# Nanobody edits against succinate dehydrogenase assembly factor 2

The nanobody covers a mostly helical surface of succinate dehydrogenase assembly factor 2 from Orientia tsutsugamushi, where leucines and other nonpolar residues lie among acidic side chains. Every structure and binding outcome here comes from computation rather than measurement.

Target sequence: MIYRATYRGCKESDLLLSKFLSKHLEFLSDKELLDFALILDCDDKDVYEWTTNKKPSPKHLNKKLISMLKSIEQL

Starting binder: EVQLVESGGGLVQPGRSLTLSCAASGFPVIHNFMGWYRQAPGKQRELVAAIYSHRPADADSVKGRFTISRDNAKNSIYLQMNSLRPEDTALYYCAAYVHGGYRQYWGQGTQVTVSS

A model of the two together, with the target as the first chain:
Amino acid sequence: MIYRATYRGCKESDLLLSKFLSKHLEFLSDKELLDFALILDCDDKDVYEWTTNKKPSPKHLNKKLISMLKSIEQL
Amino acid sequence: EVQLVESGGGLVQPGRSLTLSCAASGFPVIHNFMGWYRQAPGKQRELVAAIYSHRPADADSVKGRFTISRDNAKNSIYLQMNSLRPEDTALYYCAAYVHGGYRQYWGQGTQVTVSS
């Protein structure tokens, strides 16, 4: 069972991604929605570290979407 | 338990249409981000269409020719491919990003070959 990669300690990342979609889904372009799928393909721990400025996000990921995720995380 | 089964691939002539199907089990398609990827020989895997909730999207490389859709009663997604070209020849994969922080799941793929 591969579920062992579910991040109980990274529950905030799951909520962050869900909150992002609920807020932005209807306004994303087709390209942005596809680019968001690439972020979903990443490890939740990595996404958490990028959105909390622990490390820079990879160059192939959409920087606007990463920035929008950081904005949801703030506060 | 989570399973994705693609079907509908085959050999078709340029300009024709083909519909791919992906039957999902172990999770409801309505609540998850799903997509179609393709990989041609010697190329990197490419996301060509995705759907979440009521929002479908297609990639620029196939813009206006491919349409992703969802049938909640059959727990399936589809890829309608129109005006097929030889460069659309690839192994097509259904993928799901299952809620809960799991890794994404892939089907076995279905081959689409566009040739005279």
């Amino acid at each position: 069972m591969i579920y062992r990669a579910t991040y109980r300690g990274c529950k905030e990342s799951d909520l962050l991604l869900s909150k992002f979609l609920s807020k932005h889904l209807e306004f994303l372009s087709d390209k942005e929605l596809l680019d968001f799928a690439l972020i979903l393909d990443c490890d939740d721990k990595d996404v958490y570290e990028w959105t909390t400025n622990k490390k820079p996000s990879p160059k192939h990921l959409n920087k606007k979407l990463i920035s929008m995720l950081k904005s949801i995380e703030q506060l | 338990e989570v399973q994705l089964v693609e079907s509908g691939g085959g050999l078709v002539q340029p300009g024709r249409s083909l519909t791919l199907s992906c039957a999902a089990s172990g999770f409801p398609v309505i609540h998850n981000f799903m997509g179609w990827y393709r990989q041609a020989p010697g190329k990197q895997r490419e996301l060509v269409a995705a759907i979440y909730s009521h929002r479908p999207a297609d990639a620029d490389s196939v813009k206006g020719r491919f349409t992703i859709s969802r049938d909640n009663a059959k727990n399936s997604i589809y890829l309608q491919m129109n005006s097929l070209r030889p460069e659309d020849t690839a192994l097509y994969y259904c993928a799901a990003y299952v809620h809960g922080g799991y890794r994404q799941y892939w089907g076995q793929g279905t081959q689409v070959t566009v040739s005279s």

Residues are numbered sequentially along each chain, without an antibody numbering scheme. Each round edits the parent, the best binder so far.

## Round 1: D58S

In the binder's CDR2, D58 sits near the like charge of target D30. With serine there, the design is predicted to bind about as well as the parent, and the edit is not kept. S58 grazes target D30 and L34, the pose shifts, and binder Y37 gains a hydrogen bond to target D41. The charge repulsion apparently costs little.

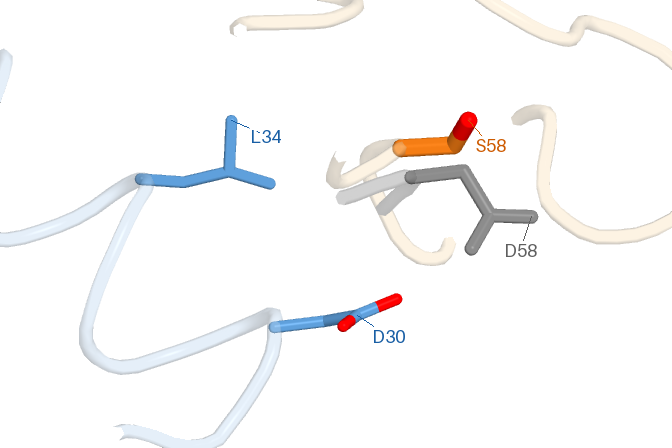
D58S beside target D30 and L34, with the old side chain in gray, the new one in orange and target residues in blue. Only one of the repeated predictions is pictured each time, with dashes for its possible hydrogen bonds; the text counts only contacts that most of the models share.

## Round 2: Y102G

This edit removes a CDR3 tyrosine that rests against target T6. Predicted binding is essentially unchanged, so the parent stays. G102 only brushes target D44, and the ring seems dispensable in this setting.

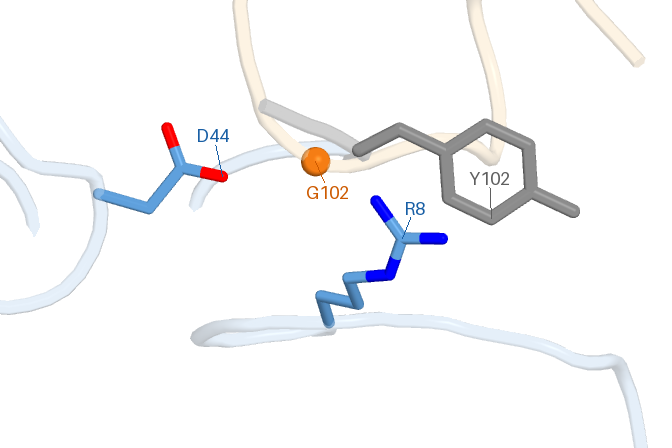
Y102G near target R8 and D44, with the old binder overlaid on the new pose.

## Round 3: A50I and R103K

A50 in CDR2 lightly touches target L34, while R103 in CDR3 has no consistent target contact. The pair is predicted to bind worse and is dropped. No reliable pose emerges. Isoleucine may crowd the interface, but the two effects cannot be separated.

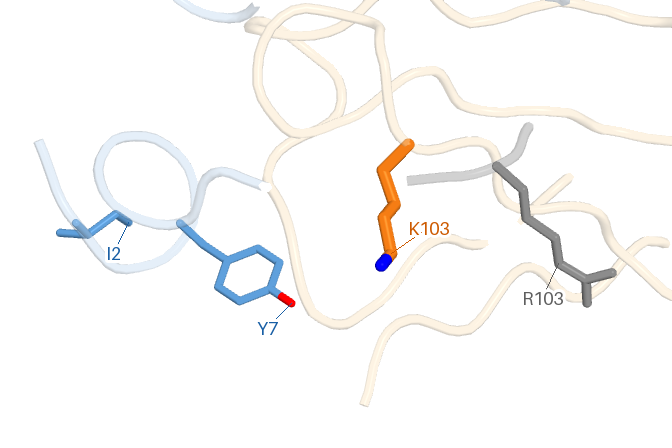
R103K with target I2 and Y7.

## Round 4: R55P and G101R

R55 in CDR2 lies against target L25 and L33, hydrogen-bonds to the L28 backbone and forms a salt bridge with D30. G101 in CDR3 just reaches target D14. Together the edits give a design predicted to bind far worse, and neither is kept. Its pose is uncertain. Proline cannot supply arginine's polar contacts, a plausible cause, though G101R may contribute.

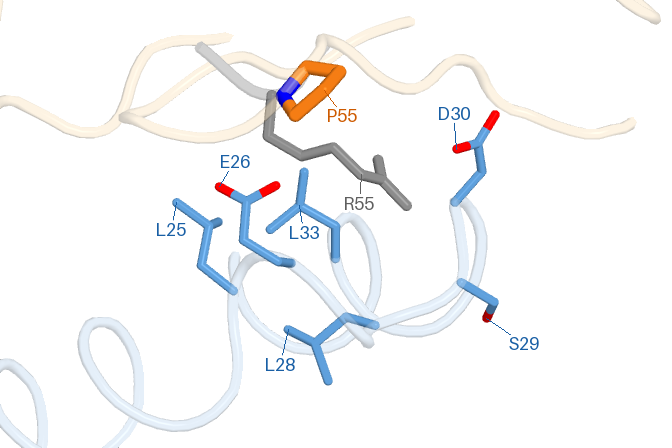
R55P overlaid on the parent's pose, near target L25, L28, D30 and L33.

## Round 5: A57L and D58S

A57 in CDR2 nestles against target D30, L33 and L34, and its neighbor D58 is close to target D30. This variant is predicted to bind far worse and is discarded. It has no dependable pose. Since D58S alone is neutral, the likely problem is a leucine too large for alanine's space.

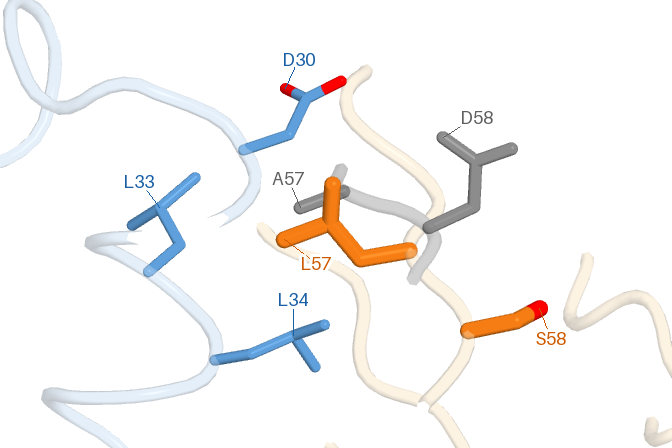
A57L and D58S with target D30, L33 and L34.

## Round 6: G101Y

Tyrosine replaces the CDR3 glycine that skims target D14. The result is predicted to bind much like the parent, which remains in place. Y101 finds no lasting contact, which may explain the tolerance. Binder H99 gains a hydrogen bond to target S18, and binder Y102 settles against target K11 and D14, without evident net benefit.

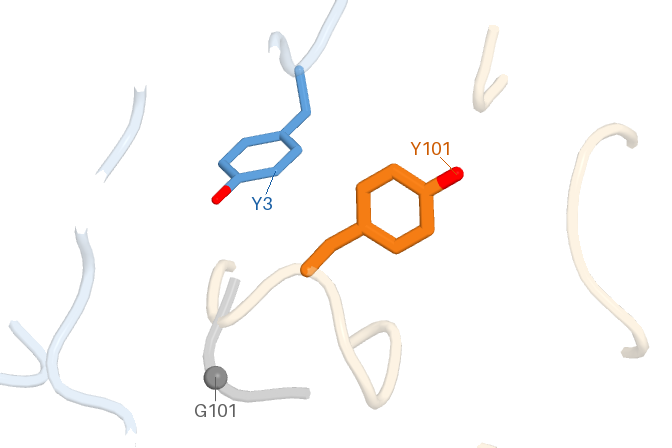
G101Y near target Y3, with the old binder overlaid on the new pose.

## Round 7: R55H

Histidine replaces the CDR2 arginine that engages target L25, L28, D30 and L33. The design is predicted to bind worse, so arginine stays. The variant cannot be placed confidently, but a shorter, mostly neutral side chain probably fails to maintain the salt bridge.

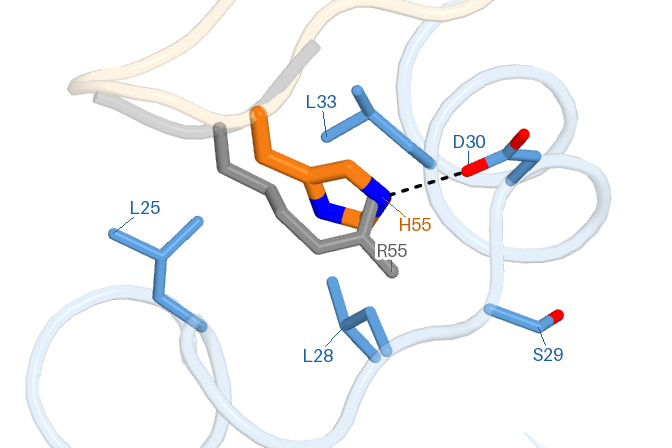
R55H with target L25, L28, D30 and L33.

## Round 8: A50Y

Binder A50, in slight contact with target L34, becomes tyrosine. Predicted binding is far worse, and the edit is rejected. No clear pose results. Taken with the milder loss in the isoleucine variant, this suggests little room for bulk here.

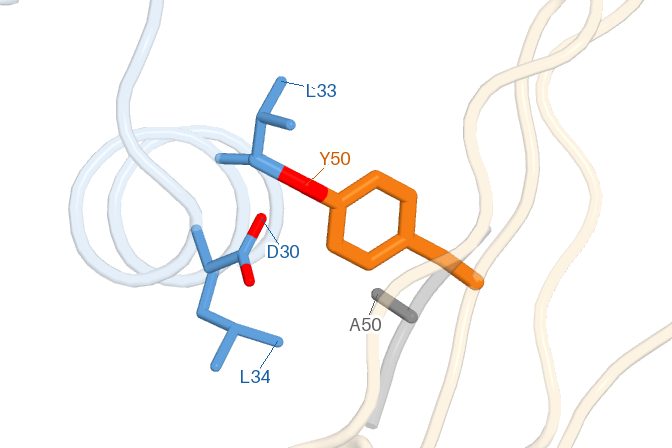
A50Y with target D30, L33 and L34.

## Round 9: Y52R

Y52 in CDR2 lays its ring against target L21 and L25. With arginine instead, the nanobody is predicted to bind worse, and the parent stands. The new contacts are unresolved, but a flexible, charged side chain likely covers these leucines less well than a ring.

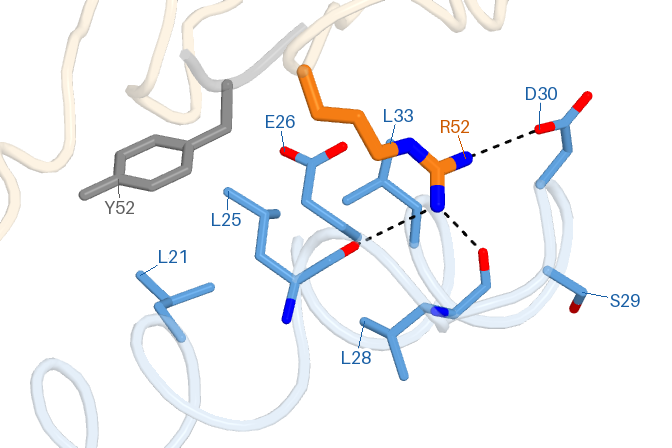
Y52R with target residues including L21, L25, E26 and D30.

## Round 10: R55N

Asparagine takes the place of binder R55, the salt-bridge partner of target D30. This design is predicted to bind far worse and is set aside. Its placement is unreliable. As with histidine and proline, the likely loss is arginine's combination of reach and positive charge.

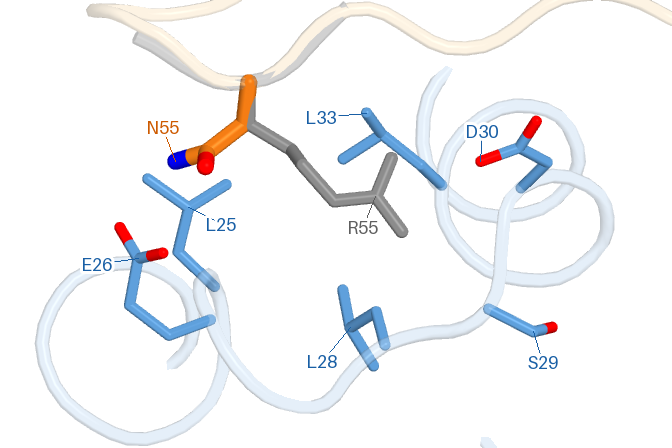
R55N overlaid on the parent's pose, near target L25, L28, D30 and L33.

## Round 11: Q104L

Q104 in CDR3 touches target D41 and hydrogen-bonds to it. The leucine variant is predicted to bind far worse, so glutamine is retained. No trustworthy pose is available, but leucine cannot donate that bond and would probably leave a nonpolar group against the carboxylate.

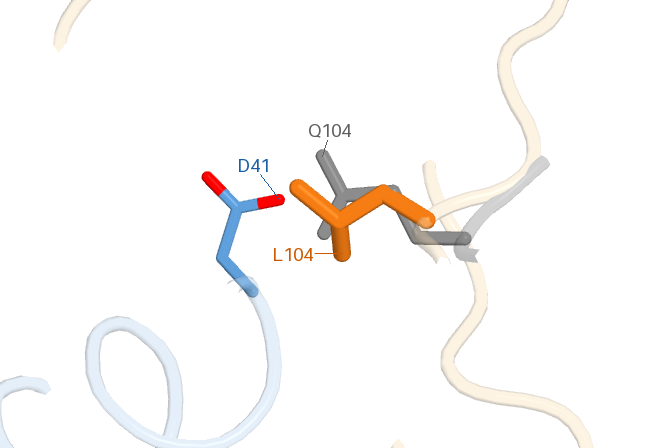
Q104L overlaid on the parent's pose, beside target D41.

## Round 12: H99F

H99 in CDR3 makes no stable contact with the target in the parent. With phenylalanine, the design is predicted to bind better and becomes the parent. F99 sits against target L17, S18, L21 and L40, and binder H54 gains a hydrogen bond to target E26. The nonpolar ring likely suits this leucine-rich patch better than polar histidine does.

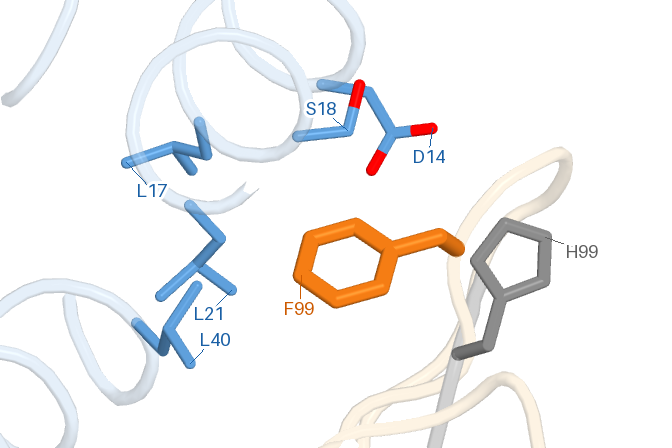
H99F with target D14, L17, S18, L21 and L40.

## Round 13: F33I and Q104M

F33 in CDR1 contacts target L21, L33, A37 and L40, while binder Q104 leans on target D41. The combination is predicted to bind far worse and is dropped. The pose is uncertain. Losing either the broad aromatic contact or the polar partner for the aspartate could be responsible.

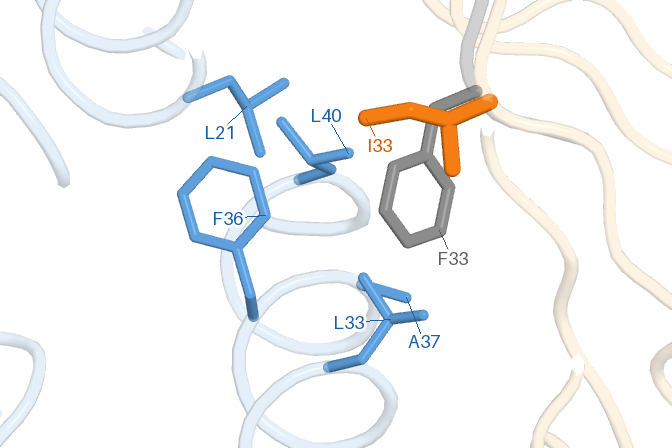
F33I with target L21, L33, F36, A37 and L40.

## Round 14: F99L

Leucine replaces the CDR3 ring that covers target L17, S18, L21 and L40. The variant is predicted to bind worse, and F99 stays. L99 merely grazes target S18, and the backbone of binder G100 loses its hydrogen bond to target D14. Nonpolar character alone seems insufficient; phenylalanine's size and shape may both fill the patch and steady the loop.

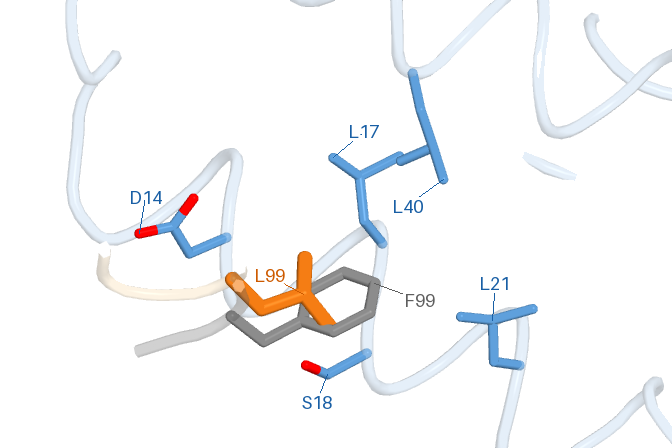
F99L with target D14, L17, S18, L21 and L40.

## Round 15: P56A and Y105F

P56 in CDR2 brushes target D30, and Y105 in CDR3 has no persistent target contact. The pair is predicted to bind better, and both edits carry forward. A56 lightly touches target D30 and L33, while F105 still lacks a steady partner.

Elsewhere, binder F33 gains contact with target F36, and binder Y97 with target L17. Binder A57 loses contact with target L33, and target D30 loses both its proximity to binder D58 and its salt bridge with binder K63. A small resettling of the interface may help, but the contacts do not show which edit matters.

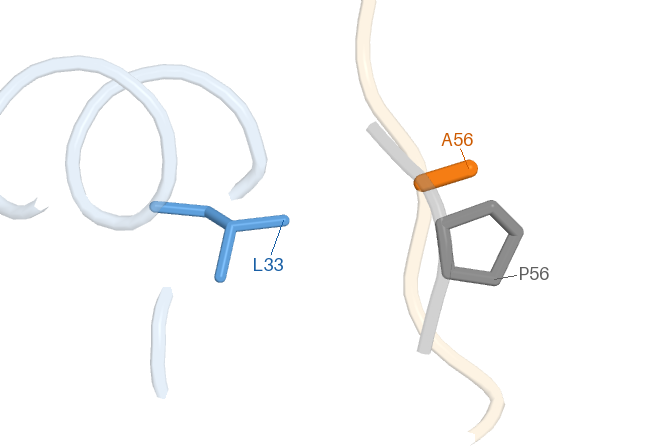
P56A beside target L33.

## Round 16: Y102G

In the current parent, binder Y102 lies against target K11 and D14. Replacing it with glycine gives a design predicted to bind better, which becomes the parent. G102 makes only glancing contact with target D14 and D44, too little to explain the gain. The same edit is neutral in round 2, so its value seems to depend on the intervening edits, perhaps through the way CDR3 sits.

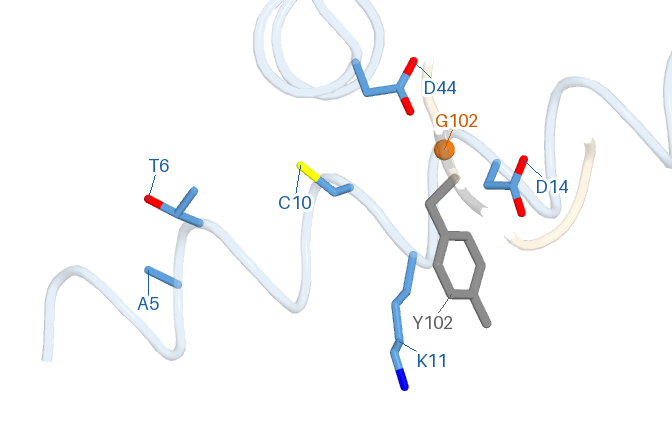
Y102G with target residues including T6, K11, D14 and D44.

## Round 17: D58S

Binder D58 now only skims target L34. The serine variant is predicted to bind about equally well and is not adopted. S58 makes the same faint contact, again suggesting that this side chain contributes little.

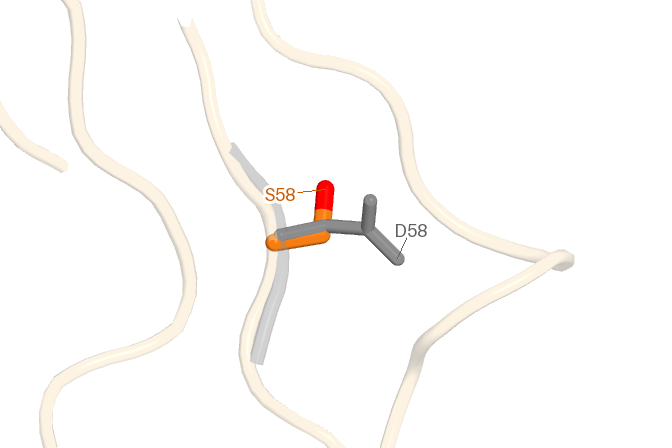
D58S, with no target residue near enough to be drawn.

## The design with P56A, H99F, Y102G and Y105F

The best design overall comes from round 16 and is predicted to bind far better than the starting nanobody.

Final binder: EVQLVESGGGLVQPGRSLTLSCAASGFPVIHNFMGWYRQAPGKQRELVAAIYSHRAADADSVKGRFTISRDNAKNSIYLQMNSLRPEDTALYYCAAYVFGGGRQFWGQGTQVTVSS

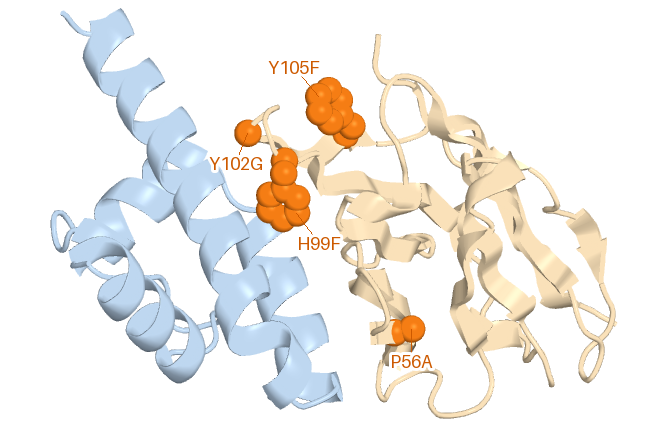
The whole final complex, with the target in pale blue, the binder in pale orange and side chains that differ from the start as orange spheres.

The predictions favor aromatic side chains over the target's nonpolar center. Binder F33 covers target L21, L33, F36, A37 and L40; binder Y52 meets target L21 and L25; and binder F99 lies on target L17, S18 and L21. Framework L47 adds contact with target L34 and L38.

Around that center, they favor hydrogen-bond donors facing the target's acids. Binder R55 pairs with target D30 and bonds to the backbone of target L25 and L28, while binder Q104 bonds to target D41. The final model also links binder H54 to target E26, binder Y97 to target D14 and D44, and the binder's G100 backbone to target D14, though no edit tests these positions.

Small residues are favored at binder positions 50 and 57, as is glycine at 102 alongside the other retained edits. A56 and F105 are supported only as a pair. For predicted binding, the changes to avoid in the binder are added bulk at 50 or 57, a shorter uncharged residue at 55, arginine at 52, leucine or histidine at 99, and a nonpolar side chain at 104.